The target is a secretion system C-terminal sorting domain-containing protein from unclassified Bacteroidota, possibly a single domain of it: MDQELDPGTHRFRLQQKDLDGSTSLSGVETVDVGLDEAVRLSTPAPNPTTGTATLEFGVKTSTEVTVSVYNVLGQRVQTLYQGTPQADQVRDVTVDASSLPSGVYFVRMKADGQTATQRLTVVR

The starting binder is a nanobody of 117 residues: EVQLVESGGGLVQPGGSLRLSCAASGGTISSDVMGWFRQAPGKEREFVAAIDVQYGVAAYADSVKGRFTISADNSKNTAYLQMNSLKPEDTAVYYCAKISDDGKIDWGQGTLVTVSS

The two are predicted to dock like this:
């Protein structure tokens, strides 16, 4: 038996979704096509991390962007990206947490006078 | 609007202990970073300790590591700083801070700790 997915619950699902139900893990399925905000920086995944964590970022207008990691003292401990990305393109950056002591860090994106910040927790 | 109220400061002899508390209201601390900073006379405010309350992961300044312990109790919406083996150089006004995911900091009013023989 199969609850089609009662229109409500499963709507239409591709099948790699194609599995019934499930909101889960694929927050990706609420995909935004293009950017609604002038700057966007996703939450890190995984968070907490023991090794690496990935964030996505993008800008609505091509401008110089820097994405860096700071510790709680405000010191920059890694630079993840510096460049001028194409507008409306989502790009990934990766934090190498294997070199960071356990603790709390902030990933900050700066683009043309605007900033976005996300917290990253490193555990070991 | 979050409000932070510190308590527990006072005069203590070198080698002694104090426990500072930071009670938060107007918002929960459960998904935030809570921290303690201090400012000694004539010096800039400096980092002491922070804890990611959700995961229980703490970080400390080198000068206090091994002597101070930060913790949080979500049921009381309160962060704590247990300070042991106090030294005269720990004398300062201690400030609680709530650090949001976007890096915004809400500060408490401060509580004075004096370590003097």
């Amino acid at each position: 038996m199969d609850q089609e997915l009662d229109p409500g619950t499963h709507r239409f699902r591709l099948q790699q979704k194609d599995l019934d139900g499930s909101t889960s893990l694929s927050g990706v399925e609420t995909v935004d096509v293009g950017l609604d905000e002038a700057v966007r920086l996703s939450t890190p995944a995984p968070n907490p991390t023991t090794g690496t964590a990935t964030l996505e970022f993008g800008v609505k207008t091509s401008t110089e962007v820097t994405v860096s990691v700071y510790n709680v003292l405000g010191q920059r401990v890694q630079t993840l990206y510096q460049g001028t990305p194409q507008a409306d393109q989502v790009r990934d950056v990766t934090v190498d947490a294997s070199s960071l002591p356990s603790g709390v860090y902030f990933v900050r994106m700066k683009a043309d006078g605007q900033t976005a910040t996300q917290r990253l927790t490193v555990v070991r | 609007e979050v409000q932070l109220v510190e308590s527990g400061g006072g005069l203590v002899q070198p080698g002694g202990s104090l426990r500072l508390s930071c009670a938060a209201s107007g918002g929960t601390i459960s998904s935030d970073v809570m921290g303690w900073f201090r400012q000694a006379p004539g010096k800039e405010r400096e980092f002491v300790a922070a804890i990611d309350v959700q995961y229980g992961v703490a970080a400390y300044a080198d000068s206090v590591k091994g002597r101070f312990t930060i913790s949080a109790d979500n049921s009381k919406n309160t962060a704590y700083l247990q300070m042991n083996s106090l030294k005269p150089e720990d004398t300062a006004v201690y400030y609680c801070a709530k650090i949001s995911d976007d890096g915004k900091i809400d500060w408490g009013q401060g509580t004075l700790v004096t370590v003097s023989s």

The site spans target strands and loops, where hydrophobic V72, L73, V104 and F106 lie alongside Y70, polar T117 and T121, and positively charged R108 and R119. At the start, binder D52 and D101 form salt bridges with target R119, while binder V33, F47, Y55, V57 and I99 supply the packing. Residues are numbered sequentially along each chain, not by an antibody scheme.

All structures and changes in binding described here are computed, and none has been checked by experiment.

## Variant 1: position 31

What does S to R at position 31, in CDR1, do?

Result: The substitution is predicted to be neutral, so the starting design remains the running best. Binder S31 has a backbone hydrogen bond with target R119, whereas R31 only grazes it. The pose shifts, with contacts gained and lost elsewhere that may cancel out.

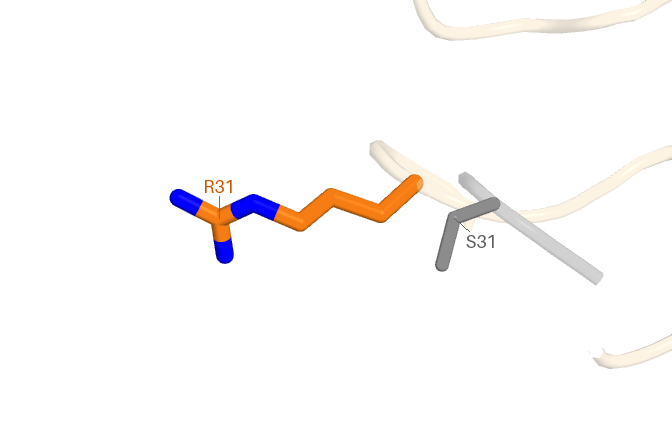
S to R at position 31, with the old side chain gray and the new one orange; target residues, blue in these close-ups, are too distant to appear here. Here and below, any dashes link polar atoms that lie close in one sampled model; the description keeps to bonds found in a majority of the models.

## Variant 2: positions 50 and 57

How does CDR2 take A to W at position 50 together with V to Y at position 57?

Result: The pair is predicted to be strongly deleterious and is dropped. Binder A50 has no steady contact, and binder V57 rests on target T121 and V123. The variant yields no reliable pose, so crowding by the larger rings is only a guess.

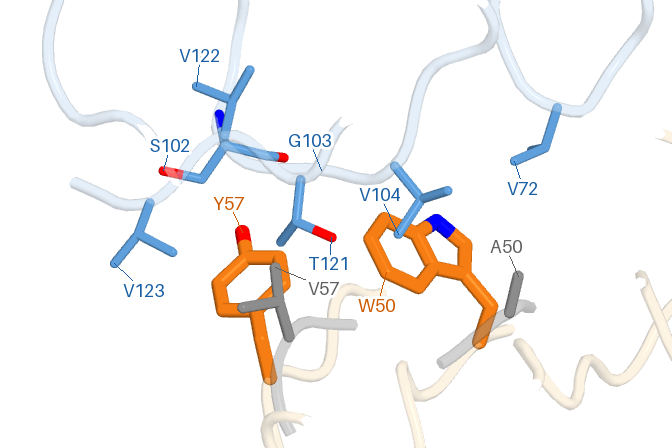
A to W at position 50 and V to Y at position 57, with target V72, V104, T121 and V123.

## Variant 3: position 31

What if the side chain is removed, with S to G at position 31?

Result: The change is predicted to be neutral, and the running best stands. The backbone hydrogen bond to target R119 is lost, while binder D101 gains packing against that arginine, perhaps in compensation.

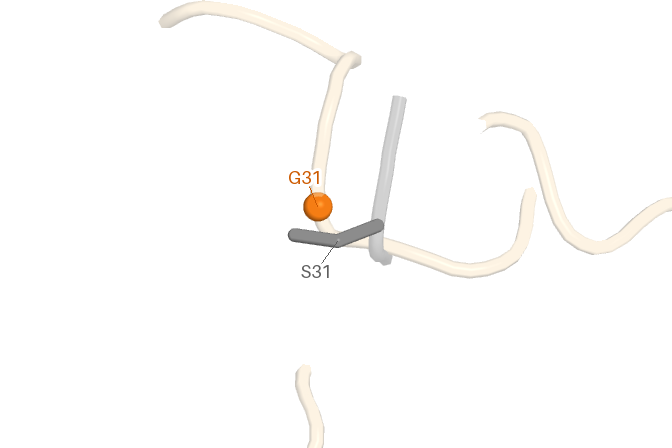
S to G at position 31, with no target residue near enough to draw.

## Variant 4: position 31

And a longer polar side chain, S to Q at position 31?

Result: This too is predicted to be neutral and is not kept. Binder Q31 merely brushes target R119, and nothing is gained elsewhere, which suggests that the original hydrogen bond contributes little.

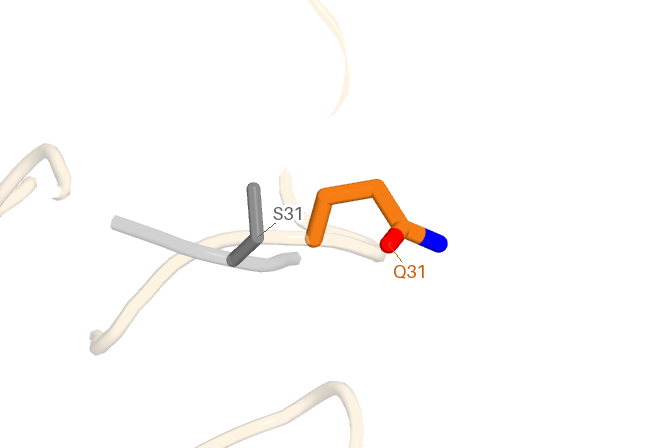
S to Q at position 31, with no target residue in range.

## Variant 5: position 103

In CDR3, what follows from G to L at position 103?

Result: Leucine is predicted to be beneficial, and this variant becomes the running best. Binder G103 hardly reaches target T117, but L103 lies against target Y70 and F106. Covering those aromatic rings with a hydrophobic side chain plausibly explains the gain. The pose also shifts, bringing binder V33 onto target F106 and binder A50 onto target V104, while some other CDR2 contacts lapse.

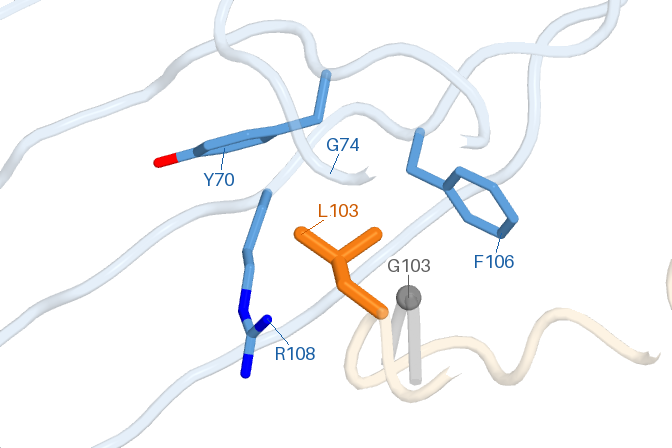
G to L at position 103, with target Y70, G74, F106 and R108 and the old binder overlaid on the new pose.

## Variant 6: position 102

Next door, what does D to T at position 102 do?

Result: It is predicted to be deleterious, so aspartate stays. Binder D102 has a backbone hydrogen bond with target R108, which T102 scarcely contacts, and the recently gained packing of binder V33 and A50 disappears. Aspartate may support the loop's shape, and its charge may suit the nearby arginine.

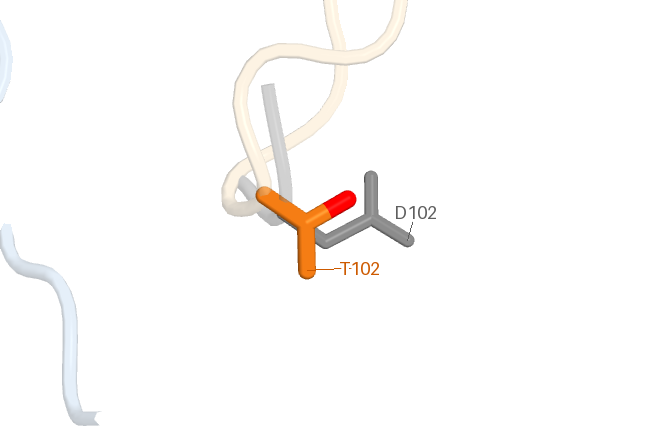
D to T at position 102, with the old binder overlaid on the new pose and no target residue close enough to show.

## Variant 7: position 54

What happens with Q to R at position 54, in CDR2?

Result: The substitution is predicted to be beneficial, and R54 joins L103 in the running best. Binder Q54 only skims target R119, and R54 puts a positive charge near it, which would ordinarily repel. Elsewhere, binder L103 gains packing on target R108, and binder D101 loses a backbone hydrogen bond to target T117. These contacts do not clearly explain the improvement.

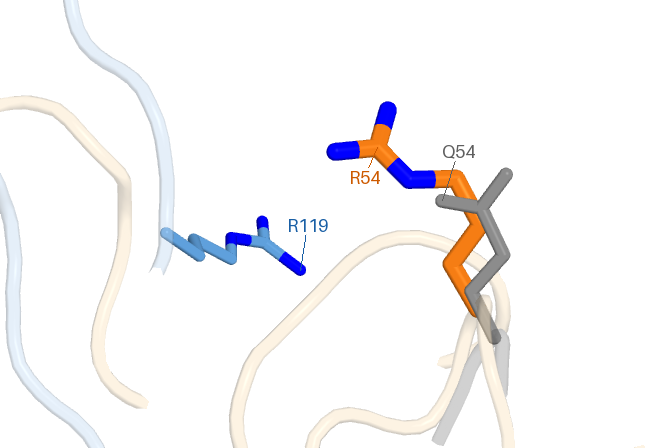
Q to R at position 54, beside target R119.

## Variant 8: positions 52 and 59

What about D to E at position 52 combined with A to D at position 59?

Result: Together they are predicted to be strongly deleterious, and neither is kept. Binder E52 retains the salt bridge to target R119 and packs against target V104. Binder A59 touches target S102 and G103, but D59 keeps only the latter. The pose moves, and binder V33 comes off target V104 and F106. The longer acid may displace the binder, or the new charge may lack a partner; the effects cannot be separated.

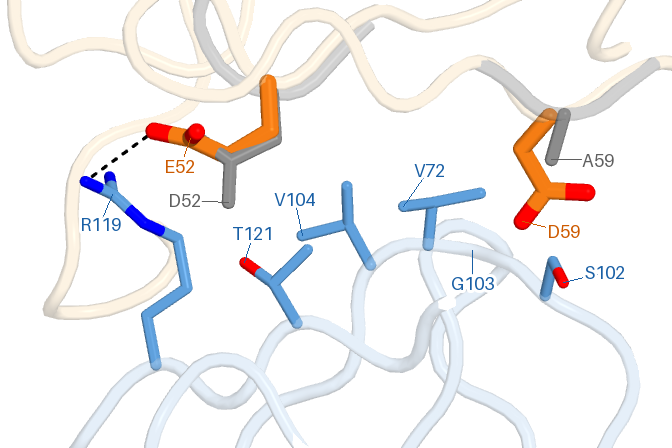
D to E at position 52 and A to D at position 59, with target S102, G103, V104 and R119 and the old binder overlaid on the new pose.

## Variant 9: position 105

How does an aromatic ring fare, with I to F at position 105?

Result: Phenylalanine is predicted to be deleterious, leaving the running best unchanged. Binder I105 sits against target L73, whereas F105 makes only glancing contact with target V72. The pose shifts and trades other contacts. The ring seems to give up a hydrophobic fit without making a good one of its own.

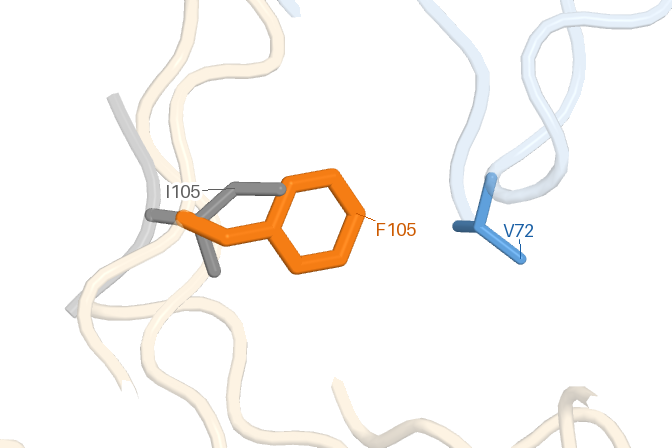
I to F at position 105, with target V72 and the old binder overlaid on the new pose.

## Variant 10: positions 101 and 102

What comes of D to Y at position 101 with D to E at position 102?

Result: This variant is predicted to be strongly deleterious and is set aside. Binder D101 packs against target T117 and pairs with the charge of target R119; Y101 still touches the arginine but cannot form a salt bridge. At binder position 102, slight contact with target R108 gives way to no steady contact. The lost charge pair is a likely cause, though it is not isolated.

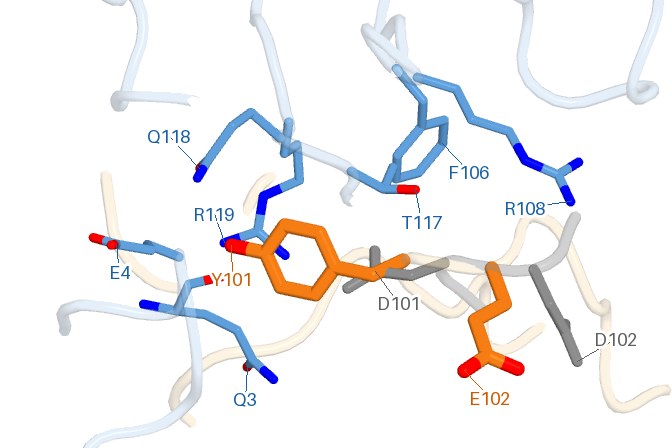
D to Y at position 101 and D to E at position 102, with target F106, R108, T117 and R119.

## Variant 11: positions 101 and 103

Suppose D to P at position 101 comes with L to Q at position 103: what then?

Result: The combination is predicted to be strongly deleterious, and the running best holds. Binder P101 loses the salt bridge to target R119. Binder Q103 meets target F106 and T117 but lacks leucine's contacts with target Y70, G74 and R108. Lost charge, reduced hydrophobic cover and proline's constraint on the backbone could each contribute.

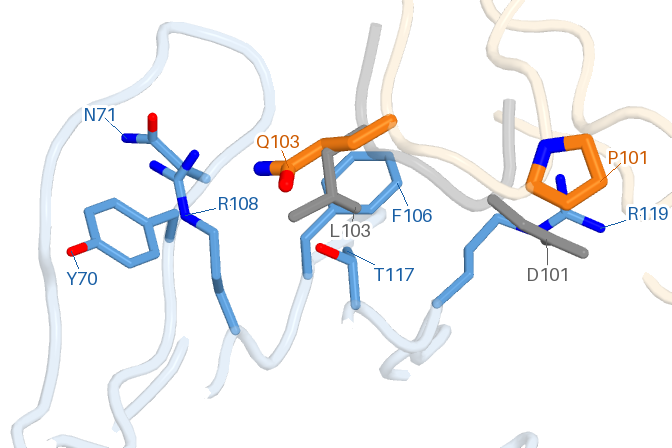
D to P at position 101 and L to Q at position 103, with target Y70, F106, T117 and R119 and the old binder overlaid on the new pose.

## Variant 12: positions 58 and 102

What is the effect of A to W at position 58 plus D to H at position 102?

Result: The effect is predicted to be strongly deleterious, and both are discarded. In the running best, binder A58 lightly touches target T121 and V123, as binder D102 does target R108. The variant cannot be placed on the target with confidence, so no new contacts are available to explain the loss.

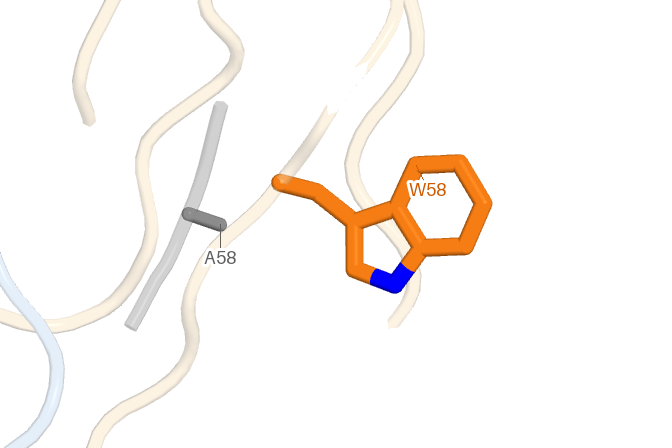
A to W at position 58, with no target residue near enough to draw.

## Variant 13: positions 59 and 105

How does the binder respond to A to E at position 59 with I to Y at position 105?

Result: The pair is predicted to be beneficial, and both enter the running best. Where binder A59 touches target S102 and G103, E59 lies against target V72 and G103 and hydrogen-bonds to the backbone of target V104. Binder Y105 exchanges isoleucine's packing on target L73 for a hydrogen bond to the backbone of target V72. In the shifted pose, binder F47 covers target V72 and L73.

Glutamate reaches farther than aspartate, and tyrosine has a hydroxyl that phenylalanine lacks. That may explain the contrast with variants 8 and 9, although neither substitution can be credited alone.

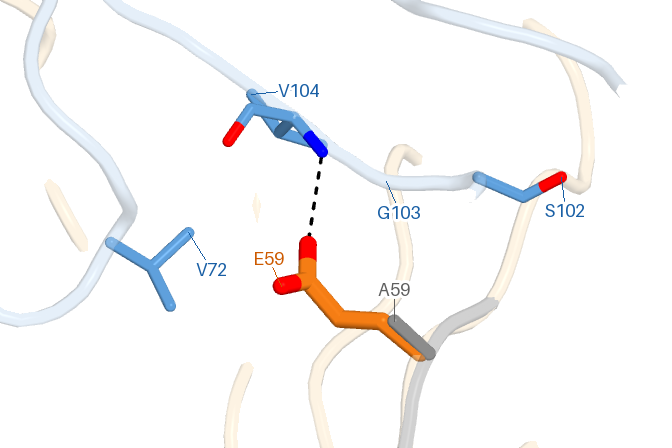
A to E at position 59, with target V72, S102, G103 and V104 and the old binder overlaid on the new pose.

## Variant 14: position 52

What does a charge reversal, D to K at position 52, bring?

Result: Lysine is predicted to be strongly deleterious, so aspartate remains. Binder D52 forms a salt bridge with target R119, hydrogen-bonds to target T121 and packs against target V104. No dependable pose emerges with K52, probably because repulsion replaces a close charge pair.

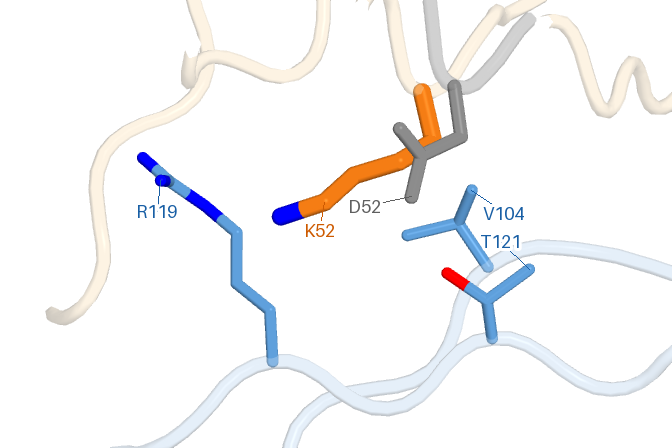
D to K at position 52, with target V104, R119 and T121.

## Variant 15: position 31

What about adding a methyl group, with S to T at position 31?

Result: Threonine is predicted to be neutral, and serine stays. Binder T31 keeps the same backbone hydrogen bond to target R119, consistent with a side chain that matters little here.

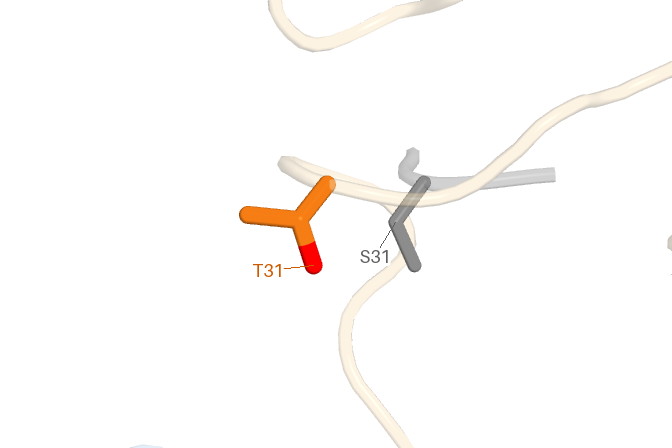
S to T at position 31, with no target residue within drawing range.

## Variant 16: positions 99 and 102

Where do I to L at position 99 and D to S at position 102 lead?

Result: They are predicted to be strongly deleterious and are not carried forward. Binder L99 keeps isoleucine's contact with target V72 and adds target F106, but binder S102 loses the backbone hydrogen bond to target R108. The pose shifts, and binder L103 leaves target V72 and G74. Variant 6 makes the lost aspartate a suspect, though the leucine at position 99 may share responsibility.

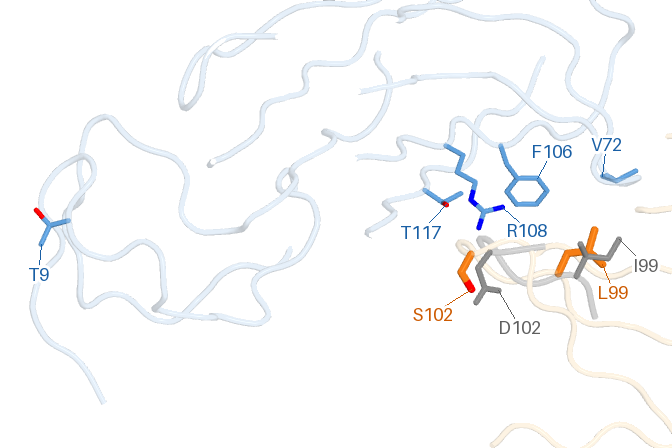
I to L at position 99 and D to S at position 102, with target V72, F106, R108 and T117.

## The overall best

Variant 13 is the overall best. It carries G to L at position 103, Q to R at position 54, A to E at position 59 and I to Y at position 105. Together these are predicted to be strongly beneficial relative to the start, and the interface is modelled with confidence.

Its sequence is: EVQLVESGGGLVQPGGSLRLSCAASGGTISSDVMGWFRQAPGKEREFVAAIDVRYGVAEYADSVKGRFTISADNSKNTAYLQMNSLKPEDTAVYYCAKISDDLKYDWGQGTLVTVSS

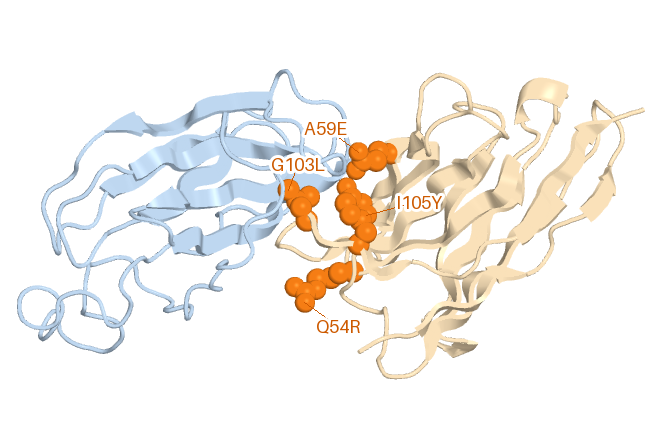
The whole final complex, with the target pale blue, the binder pale orange and the side chains that differ from the start as orange spheres.

## What this target wants

The predictions favor aspartates at binder positions 52 and 101, paired with target R119, and at position 102, near target R108. They favor hydrophobic cover as well: binder L103 on target Y70 and F106, supported by binder V33 on target V104 and by binder F37, F47 and I99 around target V72 and L73. Binder Y55 and V57 cover the area around target T121. Binder E59 and Y105 are favored as a pair, with polar tips that reach the target's backbone. Arginine is favored at binder position 54 for unclear reasons, while position 31 is indifferent to every replacement tried.

The predictions argue against lysine at binder position 52, threonine at 102 and phenylalanine at 105. They also caution against adding large aromatics at positions 50, 57 and 58, although these appear only in paired substitutions. Most consistently, every variant that replaces binder D52, D101 or D102 is predicted to be deleterious, even where the replacement is another acid.